A tryptophan on one of the target's helices is the landmark of this site, and a second tryptophan, an arginine and an acidic loop complete the surface. The target is a barstar (barnase inhibitor) domain-containing protein, possibly just one domain of it, and the binder is a helical minibinder of 94 residues. All structures and binding changes here are computed, and none has been confirmed by measurement.

Target sequence: MEYSRIKAWVDEWGGRVDYVDYVKRNGDLGVLVAFSRILWPRFVEVGNCVLWDRAYEETNFNLWCDSLSGDARKIEATLNQLRVWQIVESGDAFDDKGAMEFLAACIAKSWKSALRAEFPGRSFDVRIVASEDGPIVTFSVESQ

Starting binder: SENLKELRKLMRKYPNGKPDNPEEWKAWQKLLEELEKKAKDDDDDDEDIEELKSLAATLLGLLSKKAKENPEAKEAADLLQKIVKELIKEADDD

Computed backbone of the complex, before any changes:
Amino acid sequence: MEYSRIKAWVDEWGGRVDYVDYVKRNGDLGVLVAFSRILWPRFVEVGNCVLWDRAYEETNFNLWCDSLSGDARKIEATLNQLRVWQIVESGDAFDDKGAMEFLAACIAKSWKSALRAEFPGRSFDVRIVASEDGPIVTFSVESQ
Amino acid sequence: SENLKELRKLMRKYPNGKPDNPEEWKAWQKLLEELEKKAKDDDDDDEDIEELKSLAATLLGLLSKKAKENPEAKEAADLLQKIVKELIKEADDD
């Protein structure tokens, strides 16, 4: 996949560089570290739920437990969501939507692997949900 | 619709203390947009209610971290909790 902003930059250099050079030239270490944490996050177990640690706050968790009648899968799907616009804004490029979908796919694959690594005895449904505002990544324990 | 008016009033209080977090501000705007859509198409359910619950969950997650120290954030969180309960009750009654 060639994202237009990266391709344009590579073309300016006569094709002598690639996306790794793009990251070196244009990247920010803080952004790279933060995004790596999104790809490989910490998880917590609370009650019968496995949650992205960023998604857990006791009062909010208790609210959703009450509202969803303790249904662990519904609670997980609700709380574990990451809307891609929460981390990056779409610009005006014709292929920004496709790039955001690519990011969501990478996050989902990484979360599936991270969950498998940390909870090898459990299966998780990691999925991408479409919305008017772009893709949402979430997960829940897999139902039988 | 009463909760929508109260939520808009809280949002106006925020202009002087508007959320410093751009993610929170965007979540407020999107939630209000969806609530206004629901008010106009009052008879639509199901998928609109699920999107509202999803947006409310996002915003409540952000507000809950601030509510311990910020009375305005706590007030907003309490109102959103009421809205969430109403949305869930509405879905159950259908």

The landmark is target W64, which initially meets binder A57 on helix 3 and V84 on helix 4. Binder helix 2 runs past target W85 and the acidic E89, E132 and D133, while helix 3 also reaches target R83. Mutations are always in the binder, and each step is compared with the parent, meaning the best design so far.

The first step combines E23T on helix 2 with K65L on helix 3. E23 forms a salt bridge with target R54 and hydrogen-bonds to target Q86, while K65 bonds to the R54 backbone, close to that arginine's positive charge. In this variant the predicted interaction is strengthened, and it becomes the parent. T23 still rests against target Q86, and L65 has no steady partner. Relief of charge repulsion may outweigh the lost bonds, though neither mutation is tested alone.

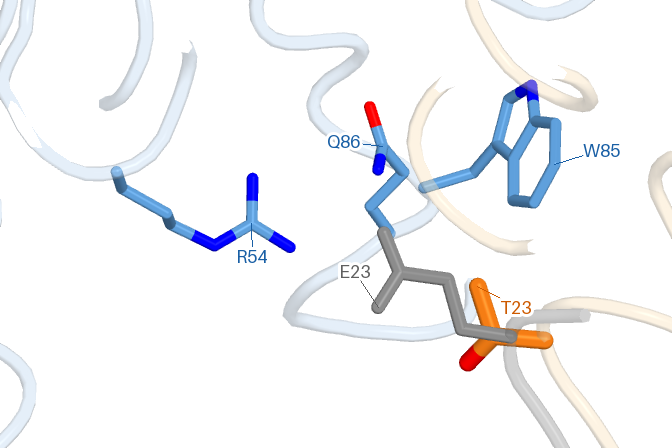
E23T beside target R54, W85 and Q86, with the old side chain gray, the new one orange and target residues blue. The close-ups each come from a single predicted structure, whose polar contacts are dashed; a bond that most other predictions lack is treated as absent in the text.

Next come E34D and E51Q. E34 on helix 2 has no steady contact in this parent, and E51 on helix 3 pairs with target R83 while sitting near the like charge of target D133. The predicted consequence is that binding worsens sharply, so the parent stays. The model cannot place the binder reliably. Losing the salt bridge is a plausible cause, but E34D could contribute.

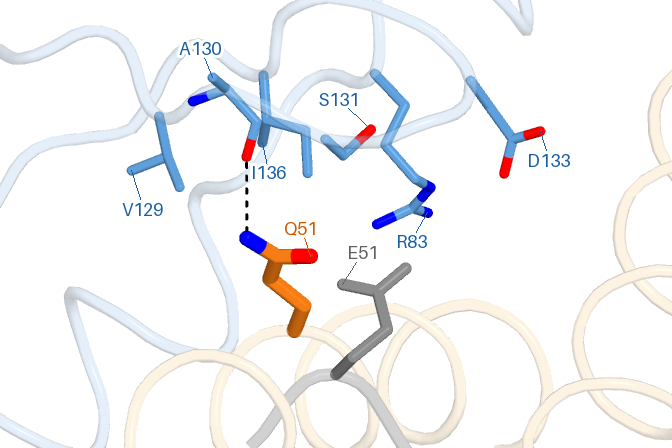
E51Q with target R83, V129, A130, S131, D133 and I136.

E51I alone swaps that same partner of target R83 for a branched hydrocarbon. The prediction places it far below the parent, and it is dropped. Again there is no trustworthy pose, which suggests that this parent relies on the glutamate to hold it against the arginine.

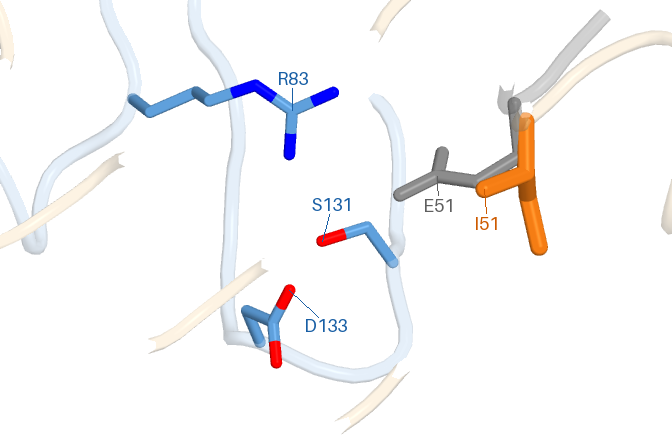
E51I, laid onto the earlier design's pose, with target R83, S131 and D133.

L55Q and Q81I go in together. L55 on helix 3 leans on target R83, and binder Q81 on helix 4 lies against target L63. The complex is predicted to bind far less tightly, and both are discarded. With no dependable pose, the cause is unclear, although glutamine would be a more polar neighbour for the arginine's aliphatic stem.

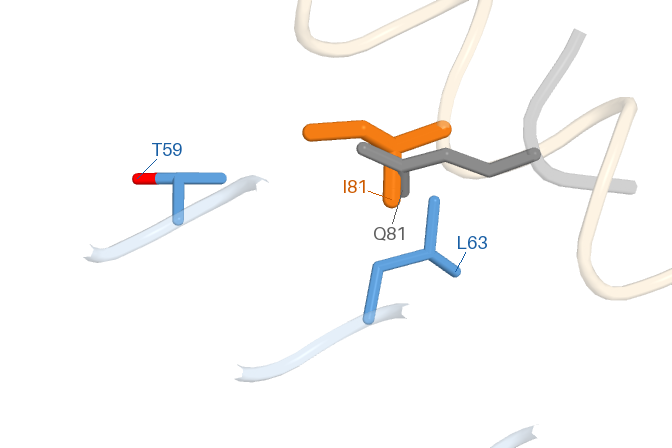
Binder Q81I with target T59 and L63.

The following step pairs A27L with S54G. A27 on helix 2 only grazes target W85, while S54 on helix 3 hydrogen-bonds to target Q81 and R83. The variant shows improved predicted binding, and both are carried forward. L27 now presses against the W85 ring, and G54 just brushes its neighbours. The surroundings shift too: binder E50 gains a backbone hydrogen bond to target Q81, and binder E51 leaves target R83 to bond with target S131 and contact I136. Leucine probably covers the indole better and glycine may let helix 3 settle differently, but their shares cannot be separated.

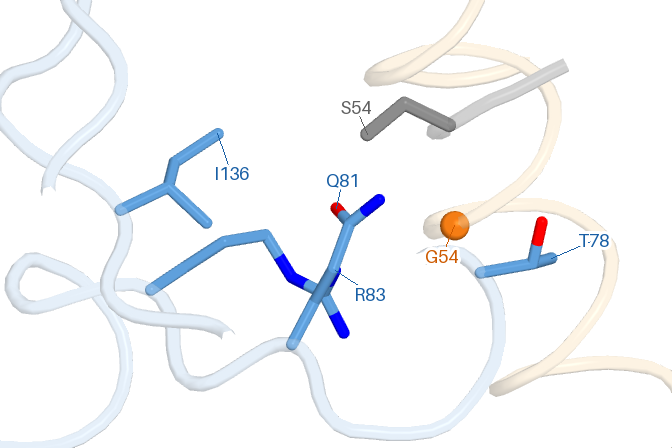
S54G with target T78, Q81, R83 and I136.

Now take E51A with A57L. E51 has its new contacts with target S131 and I136, and A57 sits against target W64, its backbone bonded to target N60. With these mutations, binding would probably be severely compromised, so the parent is kept. No convincing pose emerges. Leucine may be too large for the spot beside W64, while alanine gives up most of the reach at position 51.

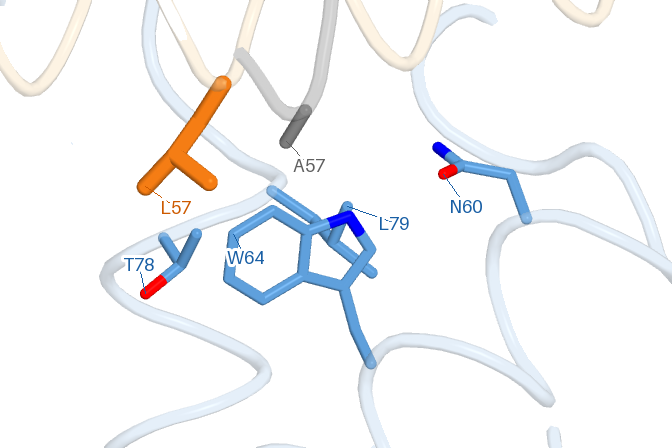
A57L, laid onto the earlier design's pose, with target N60, W64, T78 and L79.

K26W and S64Q follow. K26 on helix 2 lies along target W85 and forms a salt bridge with target E89, and S64 on helix 3 skims target E57, T59 and N60. In this variant the modelled interaction is weakened, and it is set aside. Binder Q64 reaches target T59, but W26 finds no steady partner, and target W85 loses binder L27 while gaining L55. Lysine seems well suited here because its stem can cover the ring while its tip meets the acid.

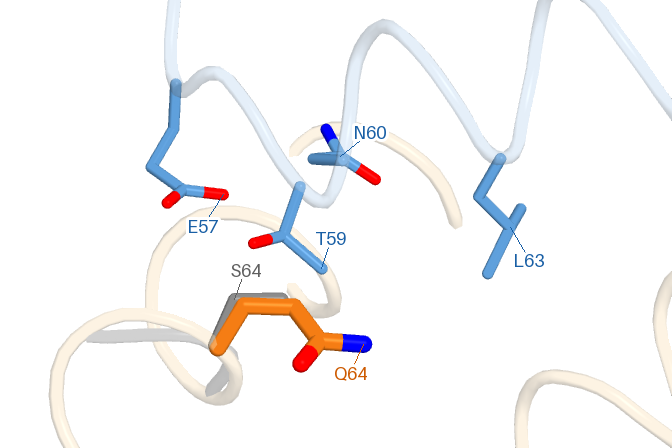
S64Q with target E57, T59, N60 and L63.

E51I is then tried on the current parent, where the glutamate contacts target S131 and I136 and remains near D133. This time predicted binding improves, and the variant becomes the parent. I51 nestles among target V129, S131 and I136, and binder E47 also reaches V129. The likely difference from the earlier attempt is context. Since A27L and S54G, position 51 has faced a largely nonpolar patch with no salt bridge to lose, so isoleucine can add hydrophobic contact and remove a charge near target D133.

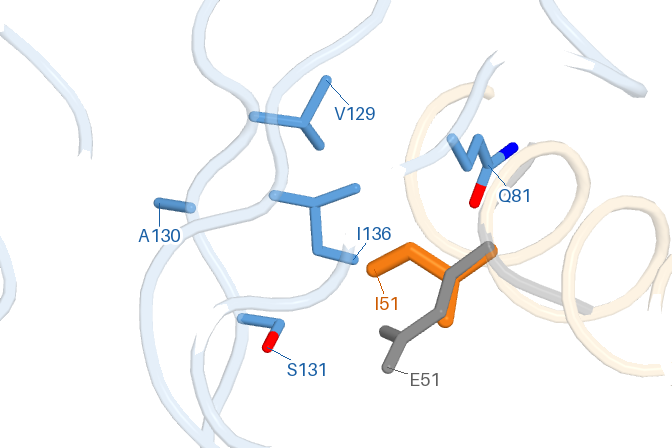
E51I with target Q81, V129, A130, S131 and I136.

A57L is next combined with I88N. A57 still meets target N60 and W64, and I88 on helix 4 touches target S67 and L68. Modelling puts the pair far below the parent, and neither is kept. The binder has no reliable placement. Crowding at position 57 would fit both leucine variants, though here the loss of a hydrophobic side chain at 88 could also matter.

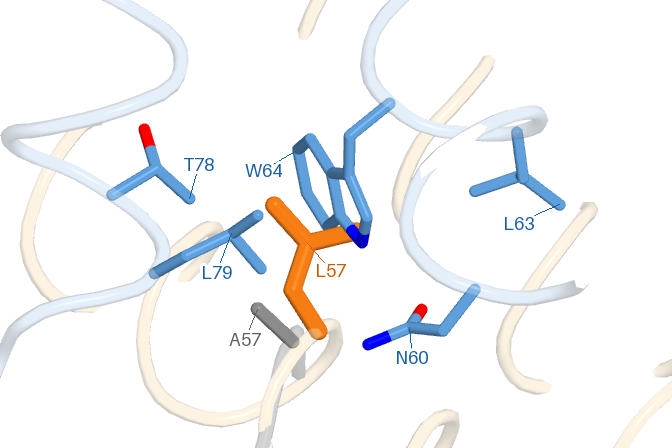
A57L, laid onto the earlier design's pose, with target N60, L63, W64, T78 and L79.

K53N and L55Q both alter helix 3, where K53 lies against target W64 and L55 against target R83. This complex is expected to bind less tightly than the parent, which stays. N53 keeps contact with W64, but Q55 makes only glancing contact with target Q81 and R83, and binder I88 slips off target L68. Both variants containing L55Q lose ground, consistent with a preference for leucine, although each carries another mutation.

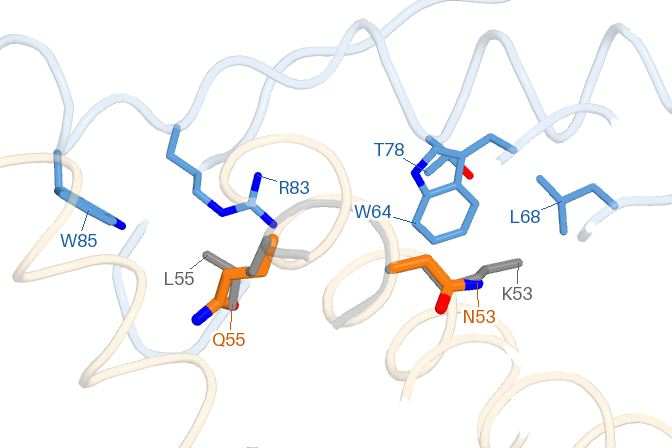
K53N and L55Q with target W64, L68, T78, R83 and W85.

Then come L27E and E50D. L27 covers target W85, while E50 on helix 3 has a salt bridge with target R127 and a backbone bond to target Q81. The variant shows greatly reduced binding in the prediction and is dropped. E27 makes no steady contact, binder K26 also leaves W85, and D50 keeps only the backbone bond. A carboxylate is probably poor cover for the indole, and aspartate looks too short to reach the arginine.

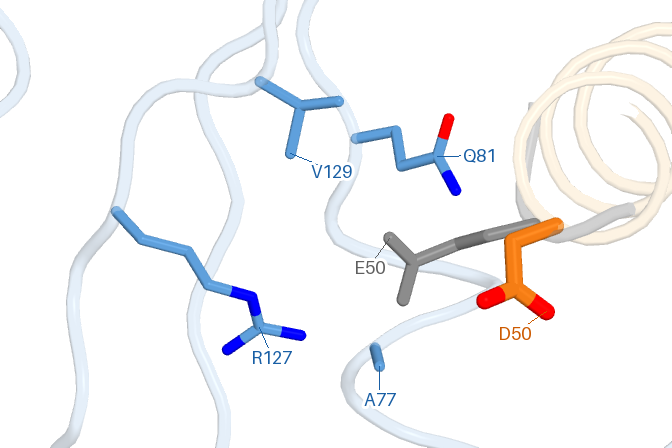
E50D with target A77, Q81, R127 and V129.

K30Y is tried with L60M. K30 on helix 2 touches target W85 and forms a salt bridge with target D133, and L60 on helix 3 contacts target W64. Making both would probably compromise binding badly, so the parent stands. Y30 touches the same residues without the charge pairing, M60 reaches target L63 as well as W64, and binder K26 loses W85. The missing salt bridge is a reasonable suspect, though methionine is not cleared.

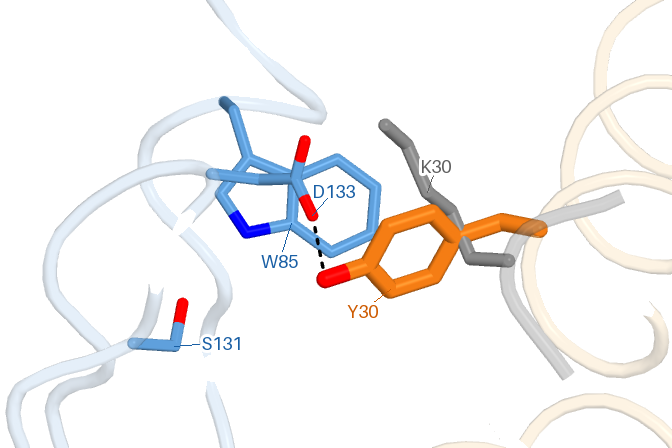
K30Y with target W85, S131 and D133.

I88V trims a carbon from the helix 4 residue that meets target S67 and L68. The predicted interaction is essentially preserved, and the parent keeps its isoleucine. V88 holds on to S67 and lets go of L68, suggesting that the latter contact contributes little.

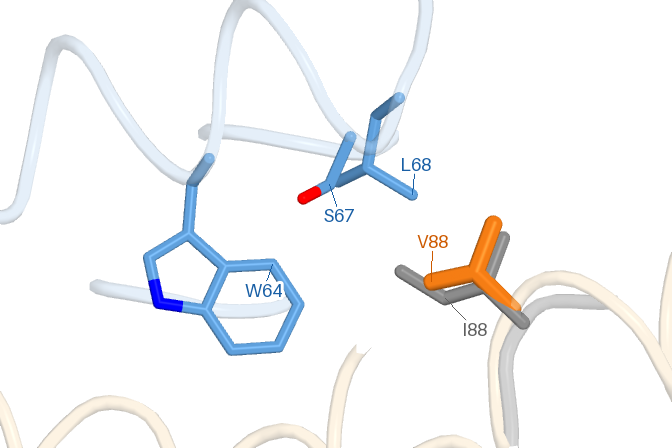
I88V with target W64, S67 and L68.

Another helix 3 step joins E50P and A56S. E50 is the partner of target R127 and Q81, and A56 sits at the fringe of target W64. Here computed binding worsens, and the pair is discarded. S56 does contact W64 and P50 retains the backbone bond, but the salt bridge disappears, and binder E47 and I51 both lose target V129. As with aspartate, losing R127 may be part of the cost, and proline could also distort the helix.

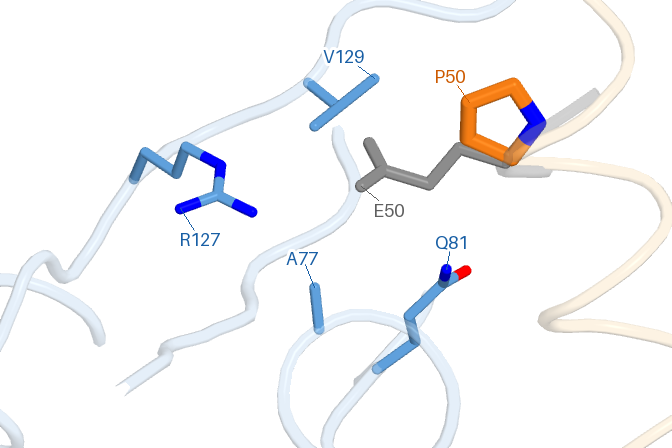
E50P with target A77, Q81, R127 and V129.

L60H replaces the helix 3 leucine that rests on target W64. The prediction places it above the parent, and it is carried forward. H60 fits against target T59, N60 and L63 and hydrogen-bonds to N60. The gain comes even though binder K30 loses target W85, E47 loses V129 and I88 loses L68. An imidazole offers both a flat face and polar nitrogens, which probably suits this partly polar surface better than leucine.

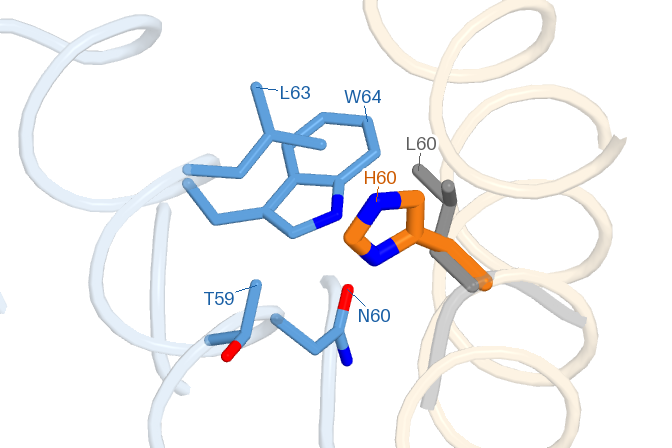
L60H with target T59, N60, L63 and W64.

A56V enlarges the alanine at the edge of target W64. The complex is predicted to bind about as tightly as the parent, which is retained. V56 makes fuller contact with the ring, and binder K30 and E47 regain target W85 and V129, but I88 loses target S67. These exchanges may simply cancel.

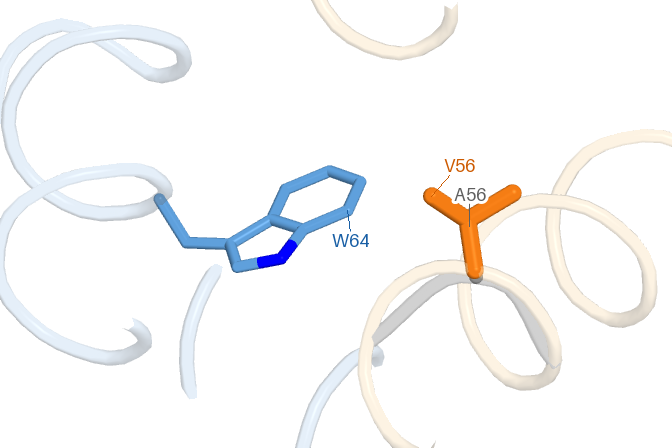
A56V with target W64.

M11L changes a helix 1 residue with no steady target contact. The variant shows practically unchanged predicted binding and is not adopted. L11 makes no steady contact either, as you would expect for a conservative swap away from the interface.

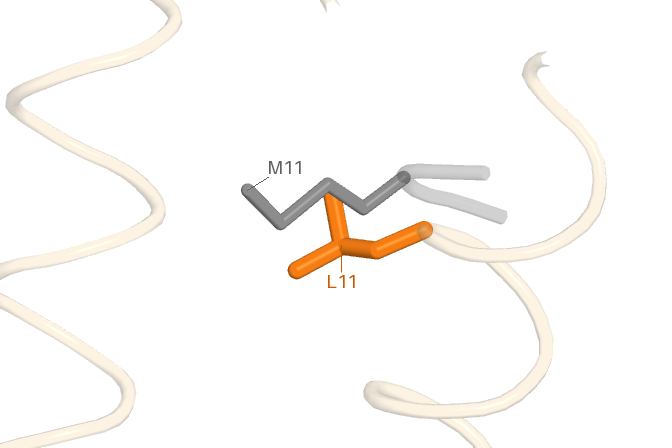
M11L, with no target residue close enough to be drawn.

A57S is paired with A91Y. A57 sits against target W64 with its backbone bonded to target N60, while A91 on helix 4 has no steady partner. With both in place, binding would probably be heavily compromised, so the parent remains. The model offers no reliable pose. Even a hydroxyl may be unwelcome at position 57, but the bulky tyrosine could equally be responsible.

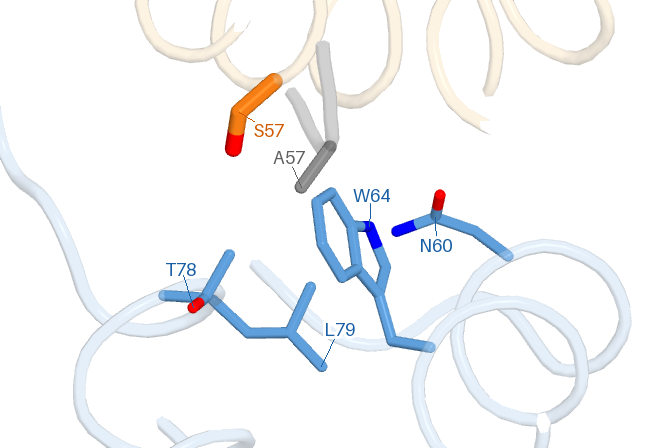
A57S with target N60, W64, T78 and L79.

The best design overall is therefore the L60H parent, carrying E23T, A27L, E51I, S54G, L60H and K65L. It is predicted to bind far better than the starting design, with a confidently modelled interface.

Final binder: SENLKELRKLMRKYPNGKPDNPTEWKLWQKLLEELEKKAKDDDDDDEDIEILKGLAATLHGLLSLKAKENPEAKEAADLLQKIVKELIKEADDD

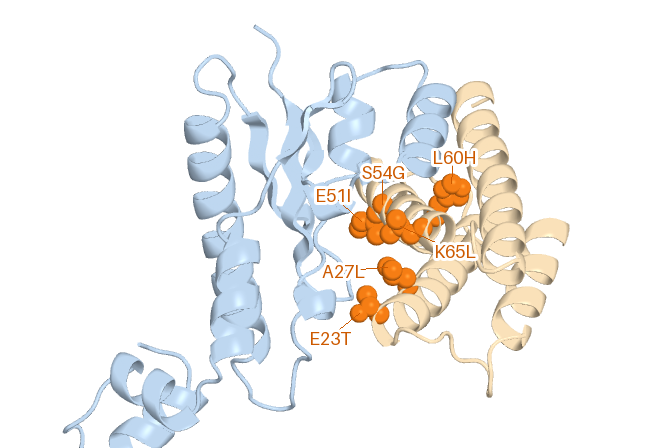
The whole final complex, with the target pale blue, the binder pale orange and side chains that differ from the start as orange spheres.

For this target, the predictions favor covering both tryptophans. Binder K53, A57 and V84 meet target W64, and alanine is the safest choice at 57, since every variant replacing it fares far worse, albeit always alongside another mutation. Target W85 takes leucine at binder 27 and the stem of K26. On helix 3, the preferred set is histidine at 60 for target N60, leucine at 55 and threonine at 58 for target R83, and isoleucine at 51 for target V129 and I136. That isoleucine is favored only once L27 and G54 are present.

Around this core, the predictions favor long charged side chains: binder K26, K30 and K37 facing target E89, D133 and E132, and binder E50 facing target R127. Uncharged residues at binder 23 and 65 do well as a pair, while the modest swaps at 11, 56 and 88 make little difference on their own. The things to avoid appear to be trading the lysines at 26 and 30 for aromatics, replacing the glutamate at 50 with a residue that cannot reach target R127, putting polar groups at 27 or 55, and crowding position 57.